Designing a minibinder against a YlxR family protein

The surface this binder covers is mostly helical, with a short stretch of loop, and mixes nonpolar side chains with tyrosines and acidic residues. It lies near the C-terminal end of the target, a YlxR family protein from a Myxococcales bacterium, of which the sequence shown may be one domain.

Target sequence: MSAPIRTCVGCRQRREQASLLRMRRLGHGVVVPAERRGTGGGAHGRSAYLCPERACLERAIKRGGLSRAFAREGRVSVDGPTLWAALHESIRRRTRHYERSAVAPDLVSGYCQLLAIETAMLASGREA

Starting binder, 64 residues: QNFKKYSLEEMRYMLENYGSLFSTRTFENLYMATTDEKLRHSVLVKVKRKFGLEAAMEVIKAVQ

Structure prediction before any mutation:
Amino acid sequence: MSAPIRTCVGCRQRREQASLLRMRRLGHGVVVPAERRGTGGGAHGRSAYLCPERACLERAIKRGGLSRAFAREGRVSVDGPTLWAALHESIRRRTRHYERSAVAPDLVSGYCQLLAIETAMLASGREA
Amino acid sequence: QNFKKYSLEEMRYMLENYGSLFSTRTFENLYMATTDEKLRHSVLVKVKRKFGLEAAMEVIKAVQ
Repeated sequence: MSAPIRTCVGCRQRREQASLLRMRRLGHGVVVPAERRGTGGGAHGRSAYLCPERACLERAIKRGGLSRAFAREGRVSVDGPTLWAALHESIRRRTRHYERSAVAPDLVSGYCQLLAIETAMLASGREA
Repeated sequence: QNFKKYSLEEMRYMLENYGSLFSTRTFENLYMATTDEKLRHSVLVKVKRKFGLEAAMEVIKAVQ
């Protein structure tokens, strides 16, 4: 069984889903991290995926990729820096969960993916 | 150093009791010496805690 492949809404490259940041639209048009499939209040509907690179977020906002990804649900309201910080904090929370839990499927592989994602996000942040 | 001569139980004992004294290279050598998921996870958590994210990524890269 192959790993799911998704398209980054910023750069349009195809990547394994596990290597991408995941986002959902709330009912008022705010875009937020989607940490799990369908869990948490108001996090229903489609997901959009993004490389863990700040430039991909900027592209998705500037070129309309986020708006197109959620067009069937409605308009989006996005502040790039705020969304980036929320995405990073979501990765940090998931990382802490893996560190505190000794029992989870794909424990090493999942943890390695989260560490790689945060490393890429931090490298993007230092560009500024 | 050469962790492959030790059993899994011995490696766990050494990590739990002496891991605070390990260098990044010692964590890396232990990681490379085992395929046990629980032990590998423990190594990564401890190297990240002691030496930070970049050190943990270097350990991961050692087996890729």

Every structure and outcome here is a computed prediction, and none comes from an experiment. The site runs from target T95 to L122, and the binder faces it with helices 3 and 4. Each round makes one or two swaps in the incumbent, the best design so far, and compares the result with it.

Round 1. Problem: What does K48A+A56Q, in binder helices 3 and 4, do to the starting design? Solution: Predicted binding is reduced, so the start remains the incumbent. K48 forms a salt bridge with target E99 and lies against L115, while A56 only grazes L115. Neither new residue keeps a steady contact, and the binder sits in a different pose. Losing the salt bridge is a plausible cause, but the two swaps are not separated.

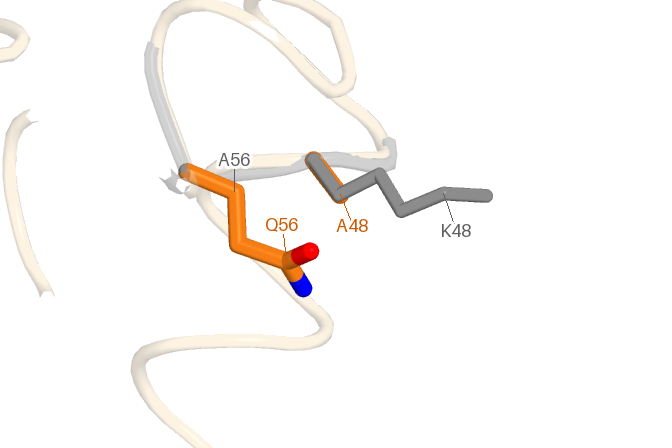
K48A+A56Q, with the old binder laid onto the new pose and no target residue near enough to draw; close-ups show old side chains in gray, new ones in orange and target residues in blue. The close-ups each come from a single predicted structure, whose polar contacts are dashed; some don't hold up in repeat predictions, and the text doesn't count them.

Round 2. Problem: How does I60F fare in helix 4? Solution: It ranks far lower. I60 rests against target C112, whereas the variant cannot be placed reliably on the target. The larger, rigid ring may not fit the space that isoleucine fills.

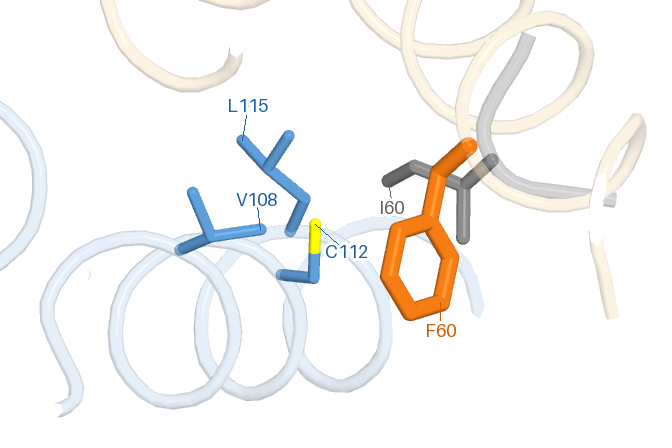
I60F beside target V108, C112 and L115.

Round 3. Problem: What follows from L44Q in helix 3? Solution: This swap is expected to hurt badly. L44 lies against the ring of target Y111, and with glutamine the binder's placement becomes uncertain. A polar amide is probably a poor substitute in this hydrophobic contact.

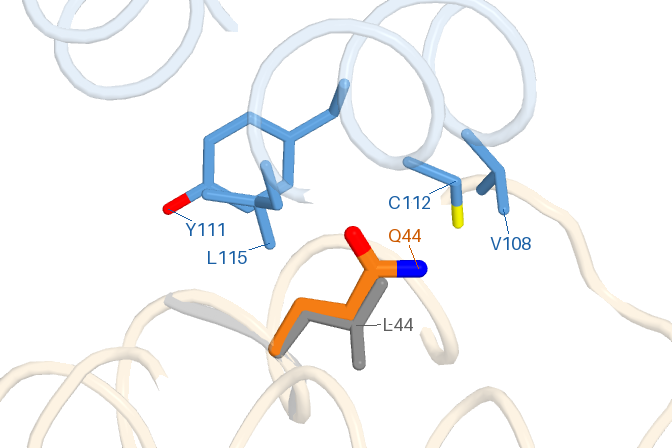
L44Q laid onto the earlier design's pose, near target V108, Y111, C112 and L115.

Round 4. Problem: What is the effect of K48L? Solution: Predicted binding is sharply reduced. Leucine could in principle replace the lysine's nonpolar contact with target L115, but it has no charge to offer E99. No dependable pose emerges, suggesting that hydrophobic contact alone is not enough here.

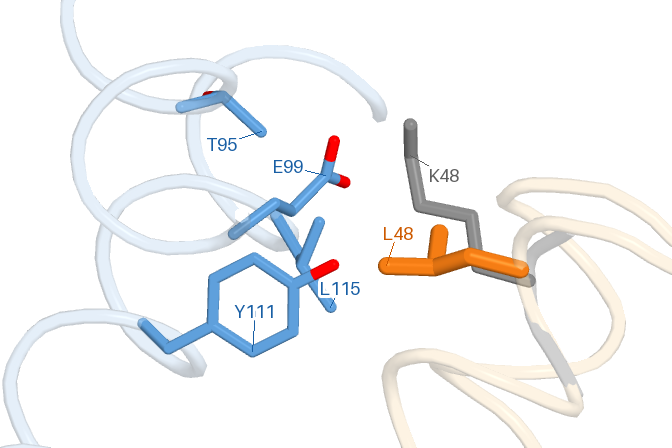
K48L laid onto the earlier design's pose, near target E99, Y111 and L115.

Round 5. Problem: And K48Q, at the same position? Solution: It is predicted to be strongly deleterious. Glutamine can donate hydrogen bonds, but it is neutral and cannot form the salt bridge with target E99. The pose is again uncertain, which points to a need for positive charge.

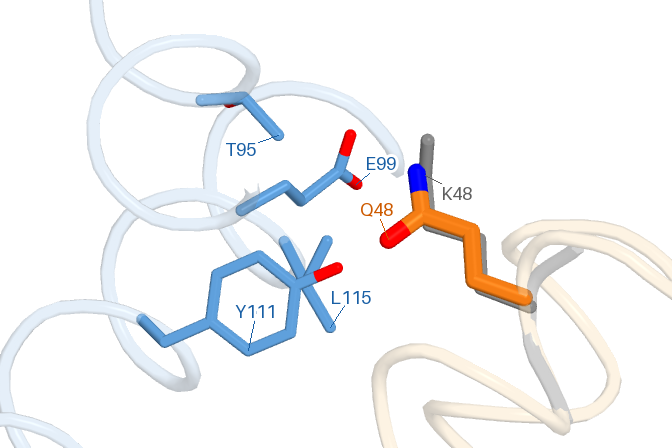
K48Q laid onto the earlier design's pose, near target E99, Y111 and L115.

Round 6. Problem: How does R40M, in helix 3, compare? Solution: Predicted binding is improved, and this design becomes the incumbent. R40 only brushes target V108, while M40 settles against it. A flexible, uncharged side chain plausibly suits the nonpolar valine better than arginine does.

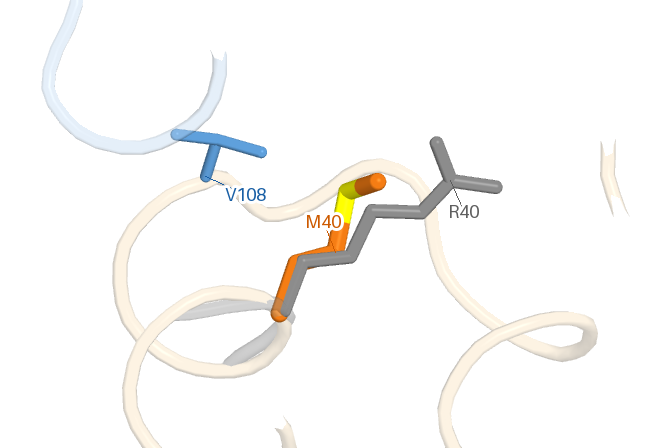
R40M next to target V108.

Round 7. Problem: What happens with E37D+V45S, both in helix 3? Solution: The pair ranks far below the incumbent. E37 touches target V108, and V45 nestles against E99 and Y111. With one side chain shortened and the other made small and polar, no reliable pose is found. This round alone cannot say which swap is responsible.

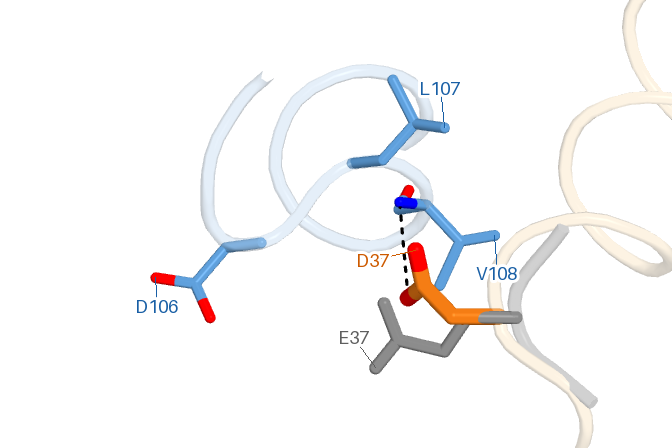
The E37D swap near target D106, L107 and V108.

Round 8. Problem: What comes of Y18E+K48R, in helices 1 and 3? Solution: Together they are expected to help, and both enter the incumbent alongside M40. R48 keeps the salt bridge to target E99 and the contact with L115, and adds a bridge to E118. Position 18 has no steady contact before or after. The extra bridge is a tempting explanation, but neither swap can take the credit from this comparison.

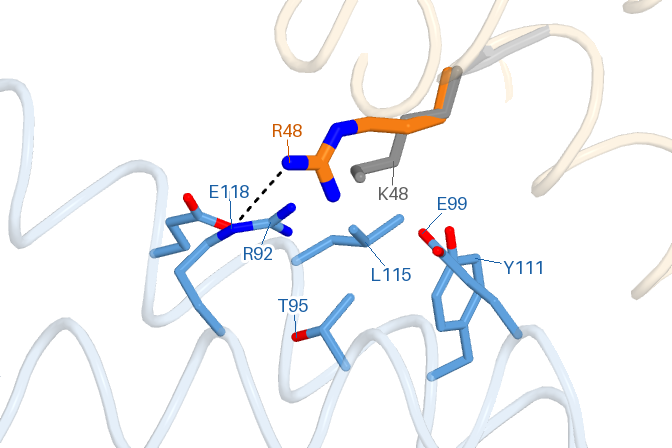
The K48R swap among target E99, Y111, L115 and E118.

Round 9. Problem: Where does L44F stand? Solution: It ranks much lower. The leucine's contact with target Y111 gives way to an uncertain placement of the whole binder. Phenylalanine is hydrophobic too, so size and shape seem to matter here as well.

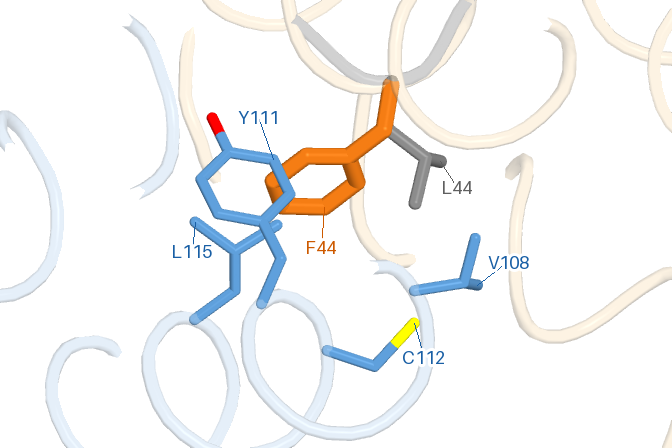
L44F laid onto the earlier design's pose, near target V108, Y111, C112 and L115.

Round 10. Problem: What does H41W+V45Y do in helix 3? Solution: Predicted binding is greatly reduced. H41 hydrogen-bonds to the backbone of target Y98 and touches L107 and Y111. W41 keeps those two contacts and reaches E99 and A102, but loses the hydrogen bond. Y45 still meets E99 but gives up the valine's contact with Y111. Either loss could matter, as could the added bulk.

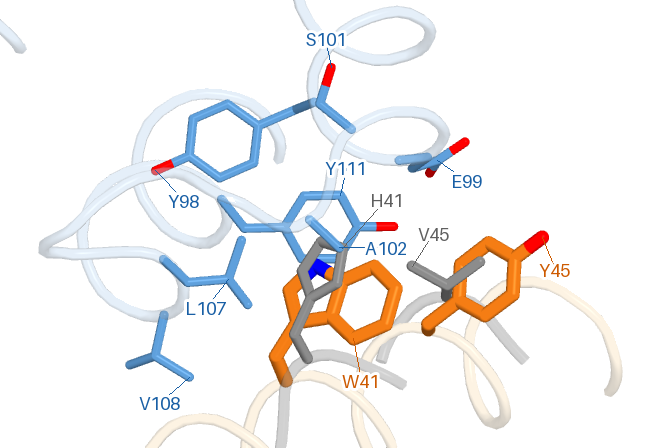
H41W+V45Y facing target Y98, E99, A102, L107 and Y111.

Round 11. Problem: How does V45P turn out? Solution: It is expected to hurt severely. Valine fits against target E99 and Y111, while the proline variant has no trustworthy pose. Proline lacks the backbone NH that a helix uses, so it may distort helix 3 as well as alter the contact.

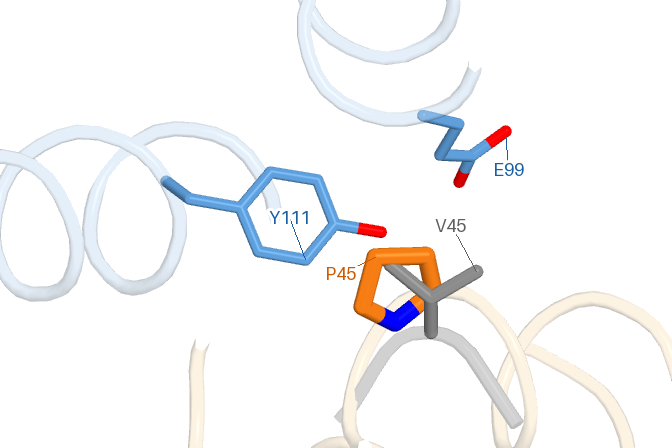
V45P beside target E99 and Y111.

Round 12. Problem: What results from H41I? Solution: The swap is predicted to be deleterious. I41 keeps the contact with target Y111 and trades L107 for V108, but its side chain cannot hydrogen-bond to Y98. Binder E37 gains a hydrogen bond to the V108 backbone, apparently without making up the loss. Both replacements of H41 lose the bond to Y98, which suggests that it matters.

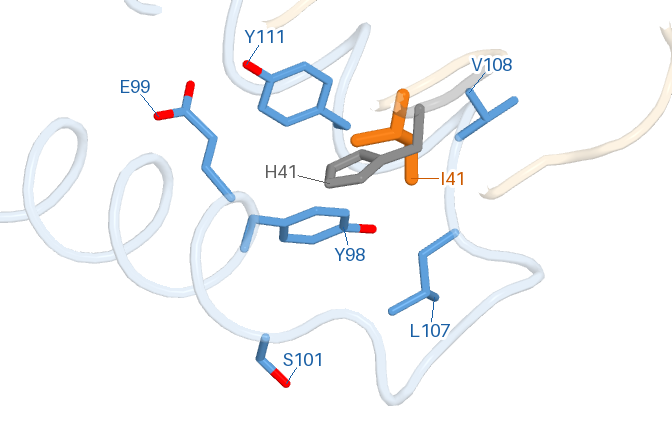
H41I near target Y98, L107, V108 and Y111.

Round 13. Problem: What is the verdict on L44A? Solution: It ranks far lower than the incumbent. A44 still touches target Y111, but binder M40 loses its contact with V108 and R48 its contact with L115. Since polar, larger and smaller replacements all do poorly, leucine probably supplies the fit that seats helix 3.

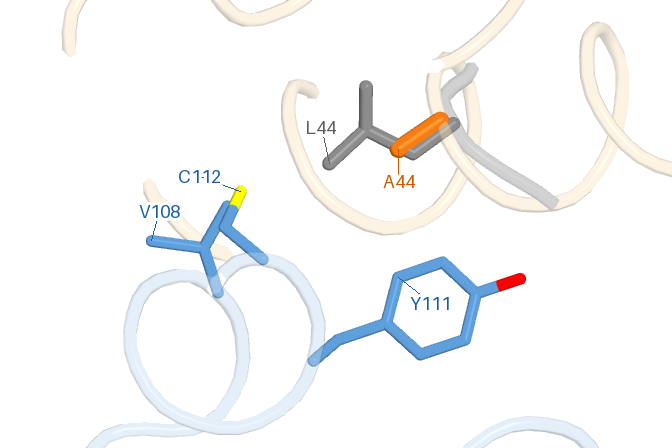
L44A facing target V108, Y111 and C112.

Round 14. Problem: What does R48K, which restores the original residue, do? Solution: It is predicted to be beneficial and gives a new incumbent. K48 retains the bridge to target E99 and the contact with L115, but drops the bridge to E118, so an extra salt bridge need not be an advantage. This design differs from that of round 6 only by Y18E, so the earlier gain appears to belong to that swap. The contacts explain neither its benefit nor the preference for lysine.

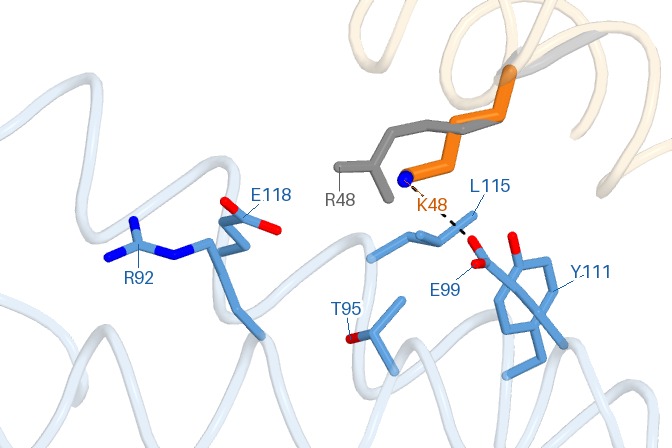
R48K among target E99, Y111, L115 and E118.

Round 15. Problem: How does E37D+K38R, in helix 3, compare? Solution: Predicted binding is essentially unchanged, and the incumbent stays. D37 keeps the contact with target V108 and adds hydrogen bonds to the backbone of L107 and V108. R38, like K38, only skims A102.

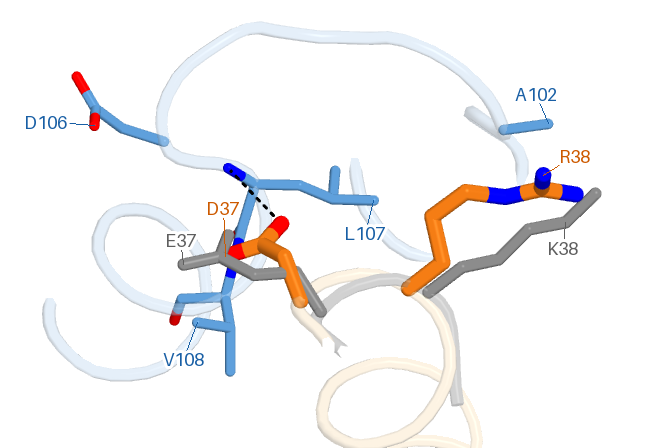
E37D+K38R near target A102, D106, L107 and V108.

Round 16. Problem: What about E37D+S42N, in the same helix? Solution: The pair ranks about level with the incumbent and is not kept. D37 makes the same backbone hydrogen bonds, and binder H41 picks up a contact with target V108. Position 42 has no lasting contact as serine or asparagine.

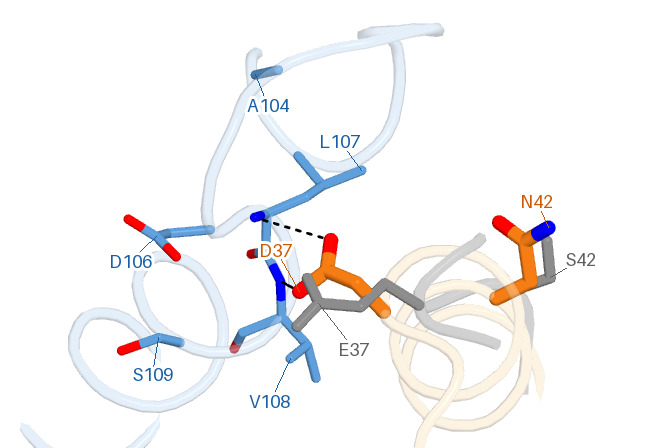
E37D+S42N near target D106, L107, V108 and S109.

Round 17. Problem: What does K38R do alone? Solution: It is predicted to be neutral, leaving the incumbent in place. Both side chains are long and positive, and both make only glancing contact with target A102, so the interface changes little.

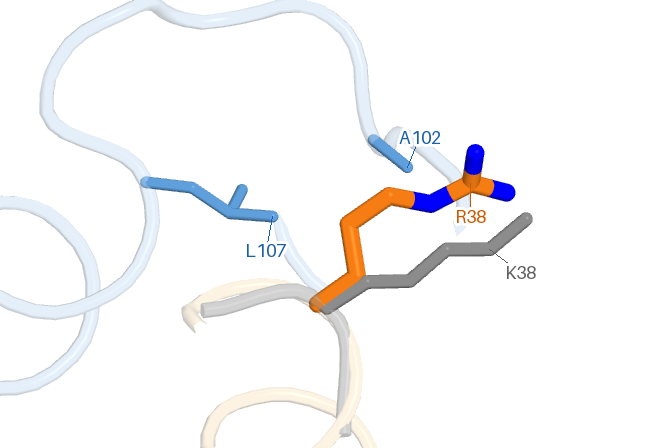
K38R near target A102 and L107.

Round 18. Problem: What does V45S do alone? Solution: Predicted binding is much reduced. Serine scarcely reaches target E99 and Y111, where valine fits closely, so the lost nonpolar bulk is the likely cause. This swap could by itself account for round 7.

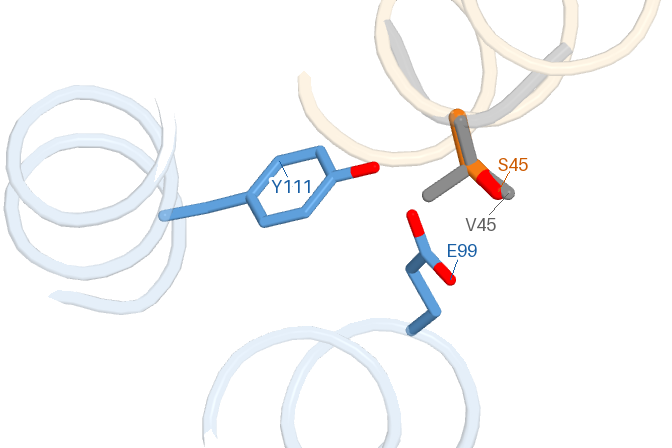
V45S beside target E99 and Y111.

Round 19. Problem: What does E37D do alone? Solution: Predicted binding is about the same, and the swap is not adopted. D37 again touches target V108 and hydrogen-bonds to the backbone of L107 and V108. The bonds bring no clear gain, perhaps because they merely replace bonds to water. This further implicates V45S in round 7.

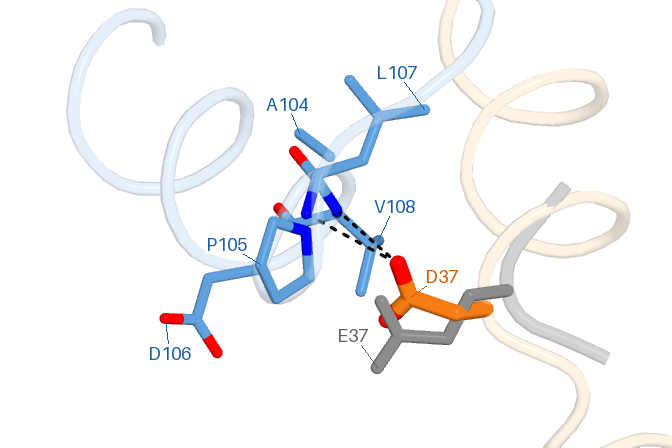
E37D near target D106, L107 and V108.

The best design overall is the incumbent from round 14, which carries Y18E+R40M and ranks far higher than the start.

Final binder: QNFKKYSLEEMRYMLENEGSLFSTRTFENLYMATTDEKLMHSVLVKVKRKFGLEAAMEVIKAVQ

Its interface is predicted with confidence, and its main contacts are those of the starting design. The M40 contact with target V108 is not among them, so that explanation for round 6 remains tentative.

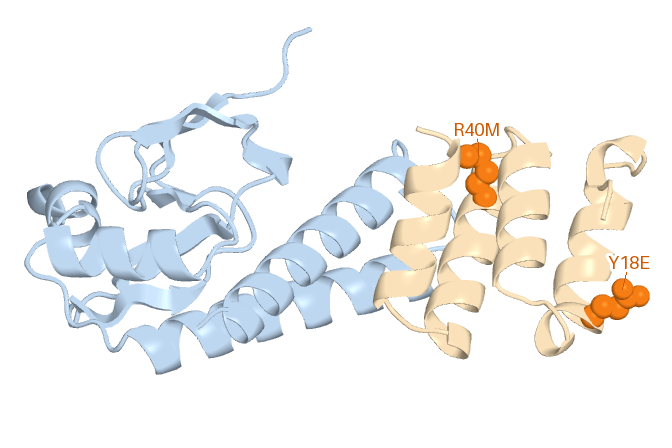
The final complex, with the target in pale blue, the binder in pale orange and the side chains that differ from the start as orange spheres.

So what does this target want? The predictions favor a helix 3 fitted closely around target Y111, with leucine at binder position 44, valine at 45, and histidine at 41 to reach the Y98 backbone. Position 48 needs a positive charge for target E99, with lysine preferred to arginine. In helix 4, I60 meets target C112, while L53 and M57 cover the patch around L115, though those two are not tested. Methionine at 40 and, away from the interface, glutamate at 18 are favored, while the conservative swaps at 37, 38 and 42 make little difference.

The predictions argue against a neutral residue at 48, phenylalanine at 44 or 60, small or polar replacements at 44, serine or proline at 45, and giving up the hydrogen bond at 41. They also give no reason to chase extra hydrogen bonds or salt bridges for their own sake.